The target is a TetR family transcriptional regulator from Pseudomonadota.

Target sequence: MSETIEKASPSKSGDGPGSEHYARLLQGMAHAVAAKGYAETTIADIVREAAVSRRTFYEHFSTKTECLIALYEAASRLALQAVSEAFDPAQPWHAQVEHAMTAYFDYLAQDPVLLRTLFVEILGLGLPGLAVRRRVNDEIANFIQAAINSSGNGDAEGPAVHLTNQMAMTVVGGINELVLQAIEQNRAGDLRELVEPATRLVRAVAAESRR

Starting nanobody, numbered sequentially along the chain: QVQLVESGGGLVQAGGSLRLSCAVSGRTLFLFSMGWFRQAPGKEREFVAGILTDSGSTYVADSAKGRFTISRDNAKNSVYLQMDSLKPEDTALYYCAAILSSSSDAMKNKYQINYWGQGTQVTVSS

This is the structural model for those sequences.
């Protein structure tokens, strides 16, 4: 189902079976969680989905919680990777925002097996889940801040945008809530419709910082 | 698509020095934490040194501590690994790595790396 996790495997040039098995474990976790939720997922389910042994699981993870957290981090960084590949330093910040939001929601829409992990199950892991979610949100906010603040106005005159980290984090929170609401309302098939309101949000926040 | 191109490898006698370079395409270096990994024949790829995007904090593996220094130049979109006091055990294929994270744990984990270079060979004779 999720080829995105497999394509992000660290080895393209023969790093060996360990890298392939790690990617398959993450994909197996994503599949199992999407099918029956994290609480009902067992290590047996994960290794069956991944087509590896239980011993191979324990070579990489001590617990299924560690596996879910690794999946969450990997999927979150792949979302950032999709956004970063849409980044064009020659484009003004206004256009960057639209390209970034399009890439982000295309990523989420093309790989819906990851949505439950990214937006739902991480919230239920207690303190470890909150800690990793906080770190990922910080990484996303730092990316948004850096990408917008490094972009120019194009040919337009006026002061450069200076987005603060706090306002970038506010944007992250707002977008996450829109996605979570869509999932809760069984509208996960409509995620691309969120491009327009998310783009308006980011542009409005960034424009407020143009002094 | 982001590309990482290593250079500066070669043959050197024990005790010598080399400086590896990694050029990052598309003027995107500022988005990444960067690292160097190495892989000797028959061994797994292992972390050598890294530098975080946000803080600029550096981390060096115990086997290279005090001998290797990582640095970055965002204006040149390049990352460097200065390798001093080289030992035969340092012989390996050295890979540049880029990750969209500010976590040092993630940067050290080969399974979390977003982009890899093709590698440059370092051979320490002696």
């Amino acid at each position: 189902m999720s080829e995105t996790i497999e394509k992000a495997s660290p080895s393209k040039s023969g790093d060996g079976p360990g890298s392939e098995h790690y990617a398959r474990l993450l994909q197996g976790m994503a599949h199992a969680v999407a099918a029956k939720g994290y609480a009902e997922t067992t290590i047996a389910d994960i290794v069956r989905e991944a087509a590896v042994s239980r011993r191979t699981f324990y070579e990489h993870f001590s617990t299924k919680t560690e596996c879910l957290i690794a999946l969450y981090e990997a999927a979150s960084r792949l979302a950032l990777q999709a956004v970063s590949e849409a980044f064009d330093p020659a484009q003004p910040w206004h256009a960057q925002v639209e390209h970034a939001m399009t890439a982000y929601f295309d990523y989420l829409a093309q790989d819906p097996v990851l949505l439950r992990t990214l937006f739902v199950e991480i919230l239920g892991l207690g303190l470890p889940g909150l800690a990793v979610r906080r770190r990922v949100n910080d990484e996303i906010a730092n990316f948004i801040q850096a990408a917008i603040n490094s972009s120019g106005n194009g040919d337009a005159e006026g002061p450069a945008v200076h987005l603060t980290n706090q306002m970038a984090m506010t944007v992250v929170g707002g977008i996450n809530e829109l996605v979570l609401q869509a999932i809760e309302q069984n509208r996960a098939g409509d995620l691309r419709e969120l491009v327009e309101p998310a783009t308006r949000l980011v542009r409005a926040v960034a424009a407020e910082s143009r002094r | 698509q982001v590309q990482l191109v290593e250079s500066g490898g070669g043959l050197v006698q024990a005790g010598g020095s080399l400086r590896l370079s990694c050029a990052v395409s598309g003027r995107t270096l500022f988005l990444f934490s960067m690292g160097w990994f190495r892989q000797a024949p028959g061994k797994e790829r292992e972390f050598v040194a890294g530098i975080l995007t946000d803080s600029g904090s550096t981390y060096v593996a115990d086997s290279a501590k005090g001998r290797f220094t990582i640095s970055r130049d965002n204006a040149k979109n390049s990352v460097y690994l200065q390798m001093d006091s080289l030992k035969p055990e340092d012989t390996a294929l050295y890979y540049c790595a880029a990750i969209l994270s500010s976590s040092s744990d993630a940067m050290k984990n080969k399974y979390q790396i977003n982009y890899w270079g093709q590698g440059t060979q370092v051979t320490v004779s002696s």

Every structure and binding outcome here is a computational prediction, not a measurement.

## Trial 1: L52N and Q112M

Problem: A quick check on the binder swaps L52N and Q112M: predicted gain, loss, or wash?

Solution: A predicted gain, so this becomes the parent sequence. In CDR3, Q112 hydrogen-bonds to target R77, whereas M112 lies against both E73 and R77. Flexible methionine may suit the hydrocarbon stems of these charged residues. Position 52, in CDR2, has no stable contact before or after.

The pose also shifts. Binder R27 gains a hydrogen bond to the target's F87 backbone, and binder F30 reaches target F143 and A147, while binder L31, D54 and I99 lose contacts. Neither swap can take sole credit.

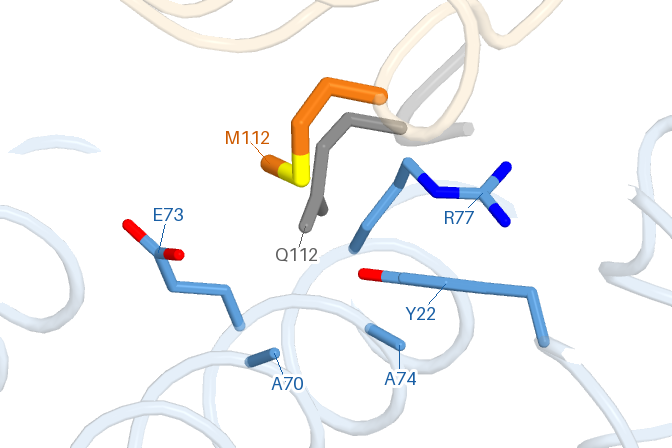
Q112M near target A70, E73, A74 and R77, with the old side chain gray, the new one orange and target residues blue. These views use one predicted model apiece and draw its polar contacts as dashes; the text counts only contacts that most of the models share.

## Trial 2: L29K, S103T and Y111G

Problem: How does predicted binding shift, if at all, with L29K, S103T and Y111G?

Solution: It shifts sharply downward, and no reliable pose emerges. In the parent's CDR3, Y111 rests against target P10, S19 and Y22, and S103 against target R135. L29, in CDR1, only grazes the target. Glycine removes the aromatic ring and loosens the backbone, which makes Y111G a plausible cause, though it is not tested alone.

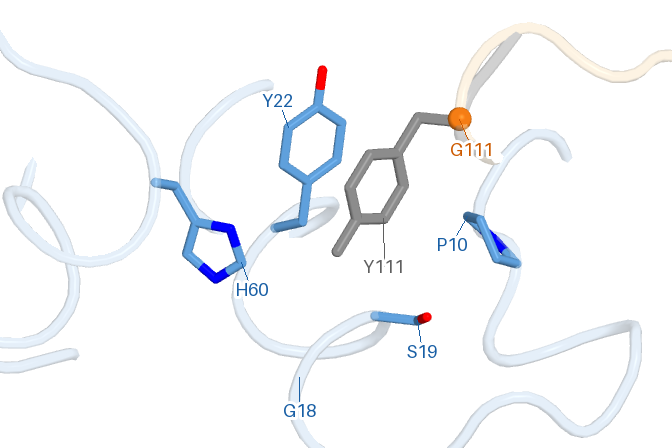
Y111G laid onto the parent's pose, near target P10, S19, Y22 and H60.

## Trial 3: T53W

Problem: Does modelled binding survive T53W intact?

Solution: No, it is predicted to weaken greatly. T53, in CDR2, has no lasting contact with the target, yet the tryptophan variant cannot be placed with confidence. Contacts do not explain this; the bulky ring may disturb the nanobody's own loops.

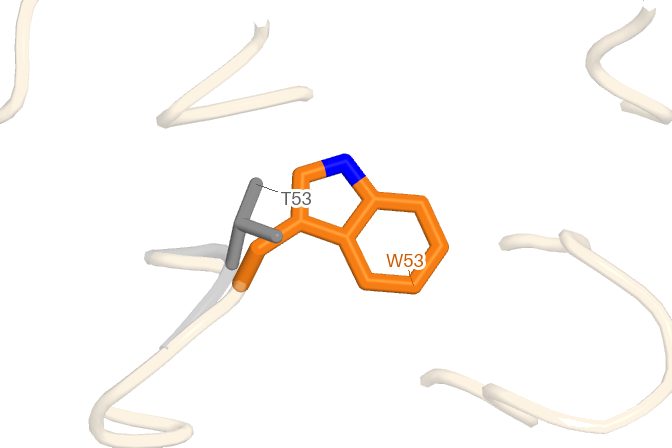
T53W laid onto the parent's pose, with no target residue close enough to draw.

## Trial 4: D54K

Problem: Is D54K a computed gain, a loss, or a wash?

Solution: A computed loss, so the parent sequence stays. The swap reverses a charge in CDR2, but neither aspartate nor lysine holds a contact with the target, so the interface offers no direct explanation.

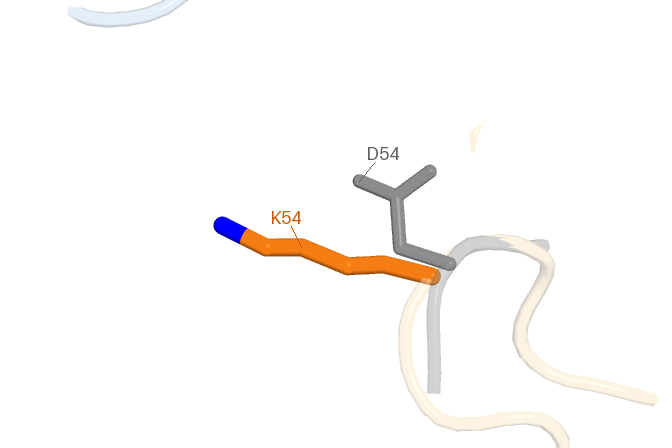
D54K, with no target residue within drawing range.

## Trial 5: L100T, N114D and Y115T

Problem: Can you tell which way predicted binding moves with L100T, N114D and Y115T?

Solution: It moves far downward, leaving no dependable pose. In the parent, all three CDR3 residues grip one target helix. L100 sits against target L80 and Q81. N114 leans on target R77 and hydrogen-bonds to Q81, while Y115 lies on target Q81 and hydrogen-bonds to E85. The threonines offer less reach and nonpolar surface, and aspartate lacks asparagine's hydrogen-bond donor. Any of these changes could contribute.

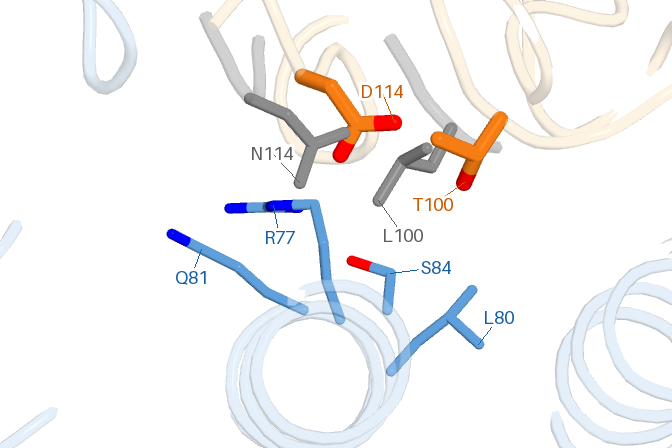
L100T and N114D beside target R77, L80, Q81 and S84.

## Trial 6: R27P, S102Y and S103T

Problem: Does predicted binding hold up under R27P, S102Y and S103T?

Solution: No, it falls steeply, and the pose is uncertain. The parent's R27, in CDR1, hydrogen-bonds to the target's F87 backbone and lies along F87 and P89. Proline can supply neither that bond nor that reach. In CDR3, the S102 backbone bonds to target E139 and S103 touches target R135, so larger side chains might crowd this stretch. The three effects cannot be separated.

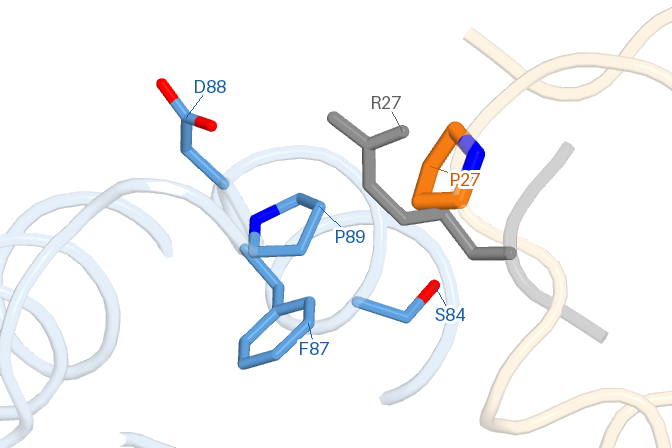
R27P beside target S84, F87, D88 and P89.

## Trial 7: S103E and K110M

Problem: Gain, loss, or wash: what is predicted for S103E with K110M?

Solution: A large predicted loss, without a trustworthy pose. In the parent's CDR3, K110 forms a salt bridge with target D15, which neutral methionine cannot keep. Glutamate at 103 might seem a natural partner for target R135, which S103 touches, but opposite charges also need room and suitable geometry. Either swap, or both, could be responsible.

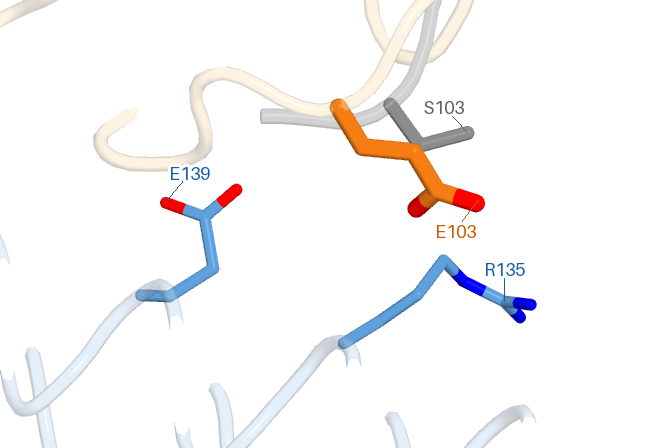
S103E near target R135 and E139.

## Trial 8: L100I and S102A

Problem: How, if at all, do L100I and S102A shift modelled binding?

Solution: They shift it downward, and the variant has no settled placement. Isoleucine branches closer to the backbone than leucine and may fit less well against target L80 and Q81. Binder S102 bonds to target E139 through its backbone, which alanine could do in principle, though losing the hydroxyl might alter the loop. Even this conservative pair fails to match the parent.

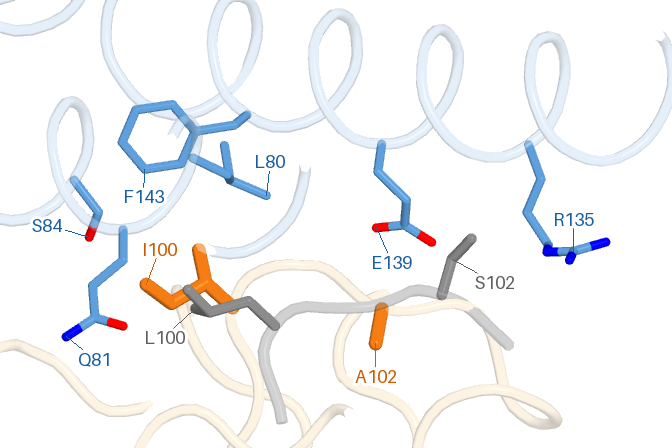
L100I and S102A near target L80, Q81, E139 and F143.

## Trial 9: F32Q

Problem: Is binding predicted to survive F32Q intact?

Solution: Yes, and it is predicted to improve, so F32Q joins the parent sequence. An aromatic side chain in CDR1 gives way to a polar amide. Neither engages the target steadily, so the contacts leave the gain unexplained. An indirect effect on loop shape is possible.

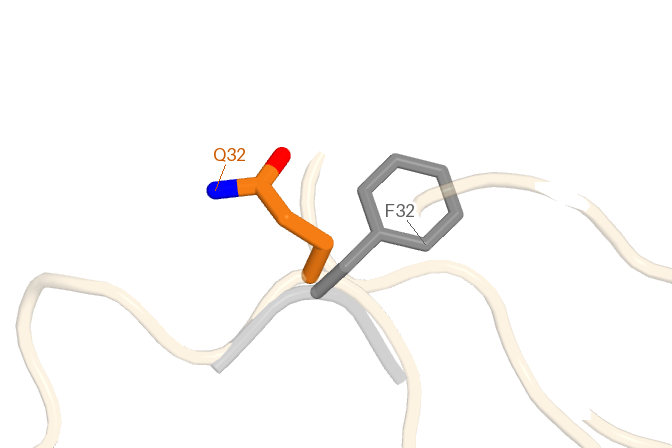
F32Q, with no target residue near enough to show.

## Trial 10: L100R, S101T and K110Q

Problem: A quick check on L100R, S101T and K110Q: modelled gain, loss, or wash?

Solution: A large modelled loss, with no reliable pose. Arginine puts a long, charged side chain where L100 meets target L80 and Q81. Threonine adds a methyl group where S101 hydrogen-bonds to target E139, and glutamine gives up K110's salt bridge to target D15. Each set that replaces L100 has fared worse, which suggests that leucine fits well, although it never changes alone.

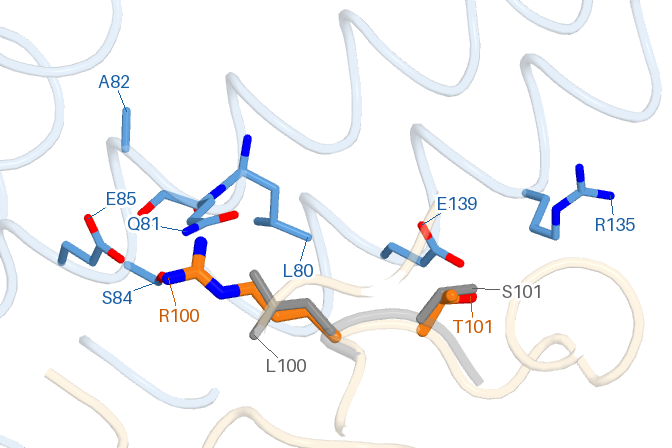
L100R and S101T laid onto the parent's pose, near target L80, Q81, R135 and E139.

## Trial 11: L29Q and A106L

Problem: Can you say how predicted binding shifts with L29Q and A106L?

Solution: It shifts upward, and both swaps are carried forward. In CDR1, L29 only brushes target S150, whereas Q29 settles against target F87. In CDR3, A106 has no regular partner, whereas the longer L106 reaches target E73. Either new contact may help by widening the interface.

Elsewhere, binder R27 picks up target E85, binder Y111 meets target H60, and binder M112 trades target R77 for A70. A close approach of like charges, binder E44 and target D15, also disappears.

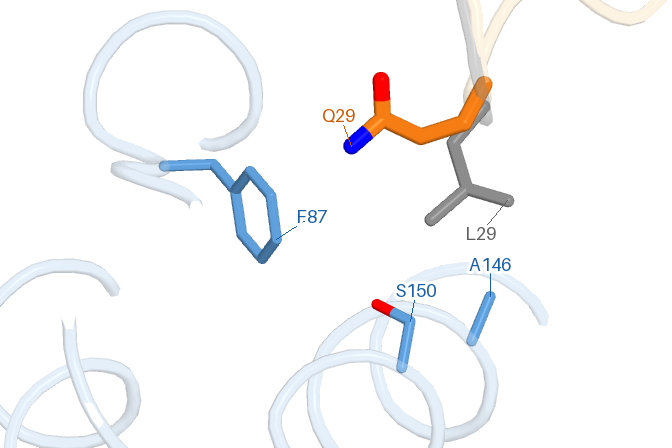
L29Q near target F87, A146 and S150.

## Trial 12: T53W and S104P

Problem: Does computed binding come through T53W and S104P intact?

Solution: No, it is computed to weaken severely. Neither position contacts the target consistently, before or after. Yet binder R27 loses its packing against target E85 and F87 and its bond to the F87 backbone. New contacts, from binder R45 to target S13 and binder L100 to target S84, apparently do not compensate. T53W is suspect because it did badly alone, but a proline in CDR3 may add strain.

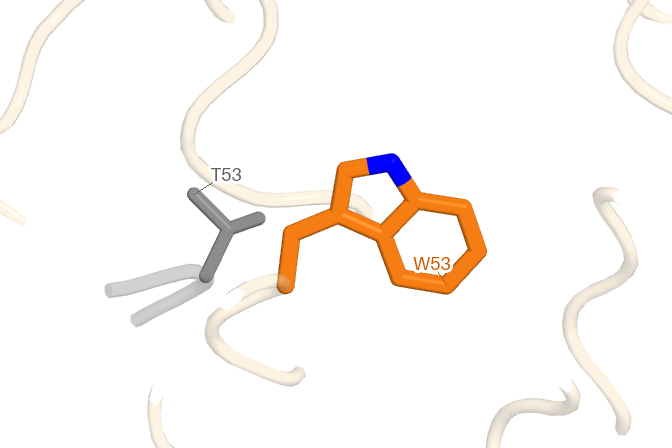
T53W, with no target residue close enough to appear.

## Trial 13: R27N, N114L and Y115H

Problem: Do R27N, N114L and Y115H add up to a predicted gain, loss, or wash?

Solution: A heavy predicted loss, and the pose is unresolved. Asparagine may be too short to reach the backbone of target E85 and F87, as R27 does. Leucine cannot make N114's side-chain hydrogen bond to target Q81, and histidine may not span Y115's distance to target E85. These changes arrive together, so their shares are unknown.

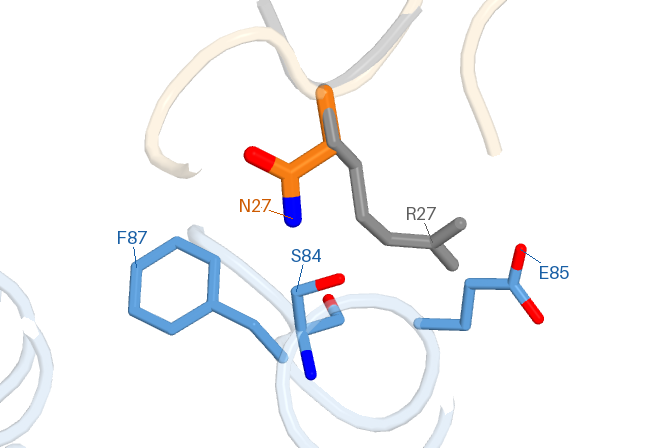
R27N laid onto the parent's pose, beside target S84, E85 and F87.

## Trial 14: S33N, D54K and K110P

Problem: Which way, if any, does modelled binding go with S33N, D54K and K110P?

Solution: It goes up, and all three enter the parent sequence. Positions 33 in CDR1 and 54 in CDR2 have no stable target contact in either form. K110 no longer bridges to target D15 in this parent and only skims target P10, as does the proline.

Elsewhere, binder S102 gains backbone and side-chain hydrogen bonds to target E139, and binder E44 bonds to the target's G18 backbone, while binder Y111 leaves target H60. Proline might steady CDR3, but its effect is not isolated. Notice that D54K, unfavorable alone in an earlier parent, is retained here without proof that it helps.

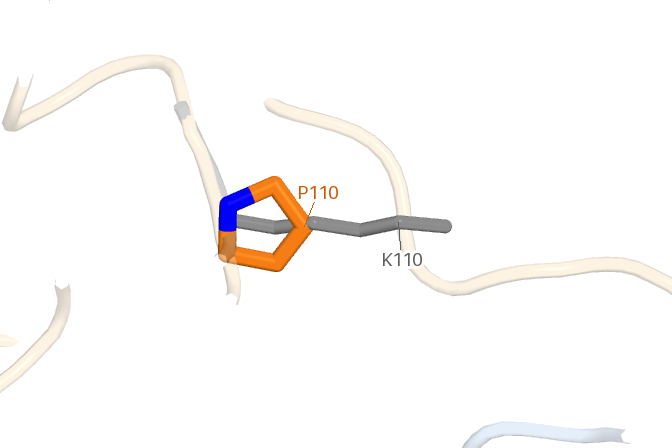
K110P, with no target residue within drawing distance.

## Trial 15: F30Y and S102D

Problem: Does predicted binding withstand F30Y and S102D?

Solution: No, it drops sharply, and no convincing pose remains. F30, in CDR1, nestles among target F87, F143, A146 and A147, a nonpolar patch where tyrosine's hydroxyl could be costly to bury. Aspartate replaces the S102 hydroxyl, which bonds to target E139, with a charge likely to repel it. Either could account for the drop.

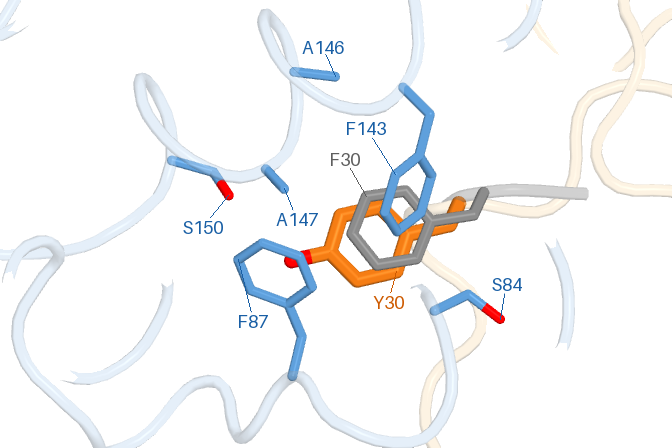
F30Y among target F87, F143, A146 and A147.

## What this target wants from a binder

The best design comes from trial 14 and is predicted to bind far better than the start. It carries L29Q, F32Q, S33N, L52N, D54K, A106L, K110P and Q112M.

Final sequence: QVQLVESGGGLVQAGGSLRLSCAVSGRTQFLQNMGWFRQAPGKEREFVAGINTKSGSTYVADSAKGRFTISRDNAKNSVYLQMDSLKPEDTALYYCAAILSSSSDLMKNPYMINYWGQGTQVTVSS

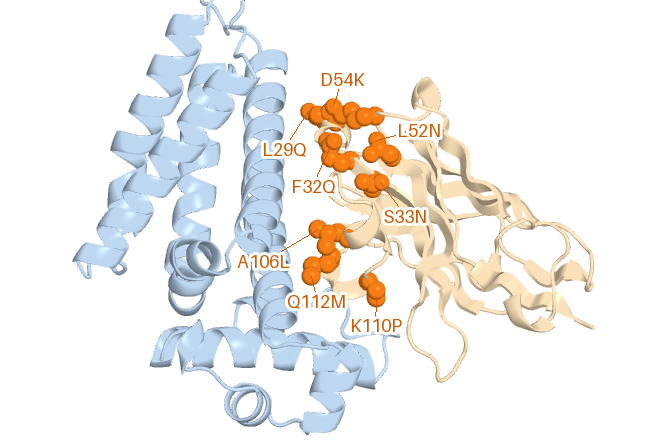
The whole final complex, with the target pale blue, the binder pale orange and side chains that differ from the start as orange spheres.

The predictions favor nonpolar side chains at three binder positions: F30 on the target's F87 and F143 patch, L100 against target L80 and Q81, and M112 against target A70, E73 and A74. Aromatic Y111 covers target S19 and Y22.

Around these, they favor hydrogen-bonding groups of suitable length: long R27 for the target's F87 backbone, small S101 and S102 for target E139, the N114 amide for target Q81, and Y115 for target E85. Small S103 sits against target R135, while framework Q39, E44 and R45 hold the target's stretch from S13 to G18.

Because most swaps come in groups, these preferences are inferences. The predictions argue against shortening the anchoring side chains, making the nonpolar ones polar, adding bulk or negative charge near target E139, and placing tryptophan at binder position 53. They favor keeping the anchors and varying lightly engaged positions around them, checking each change in its current parent sequence.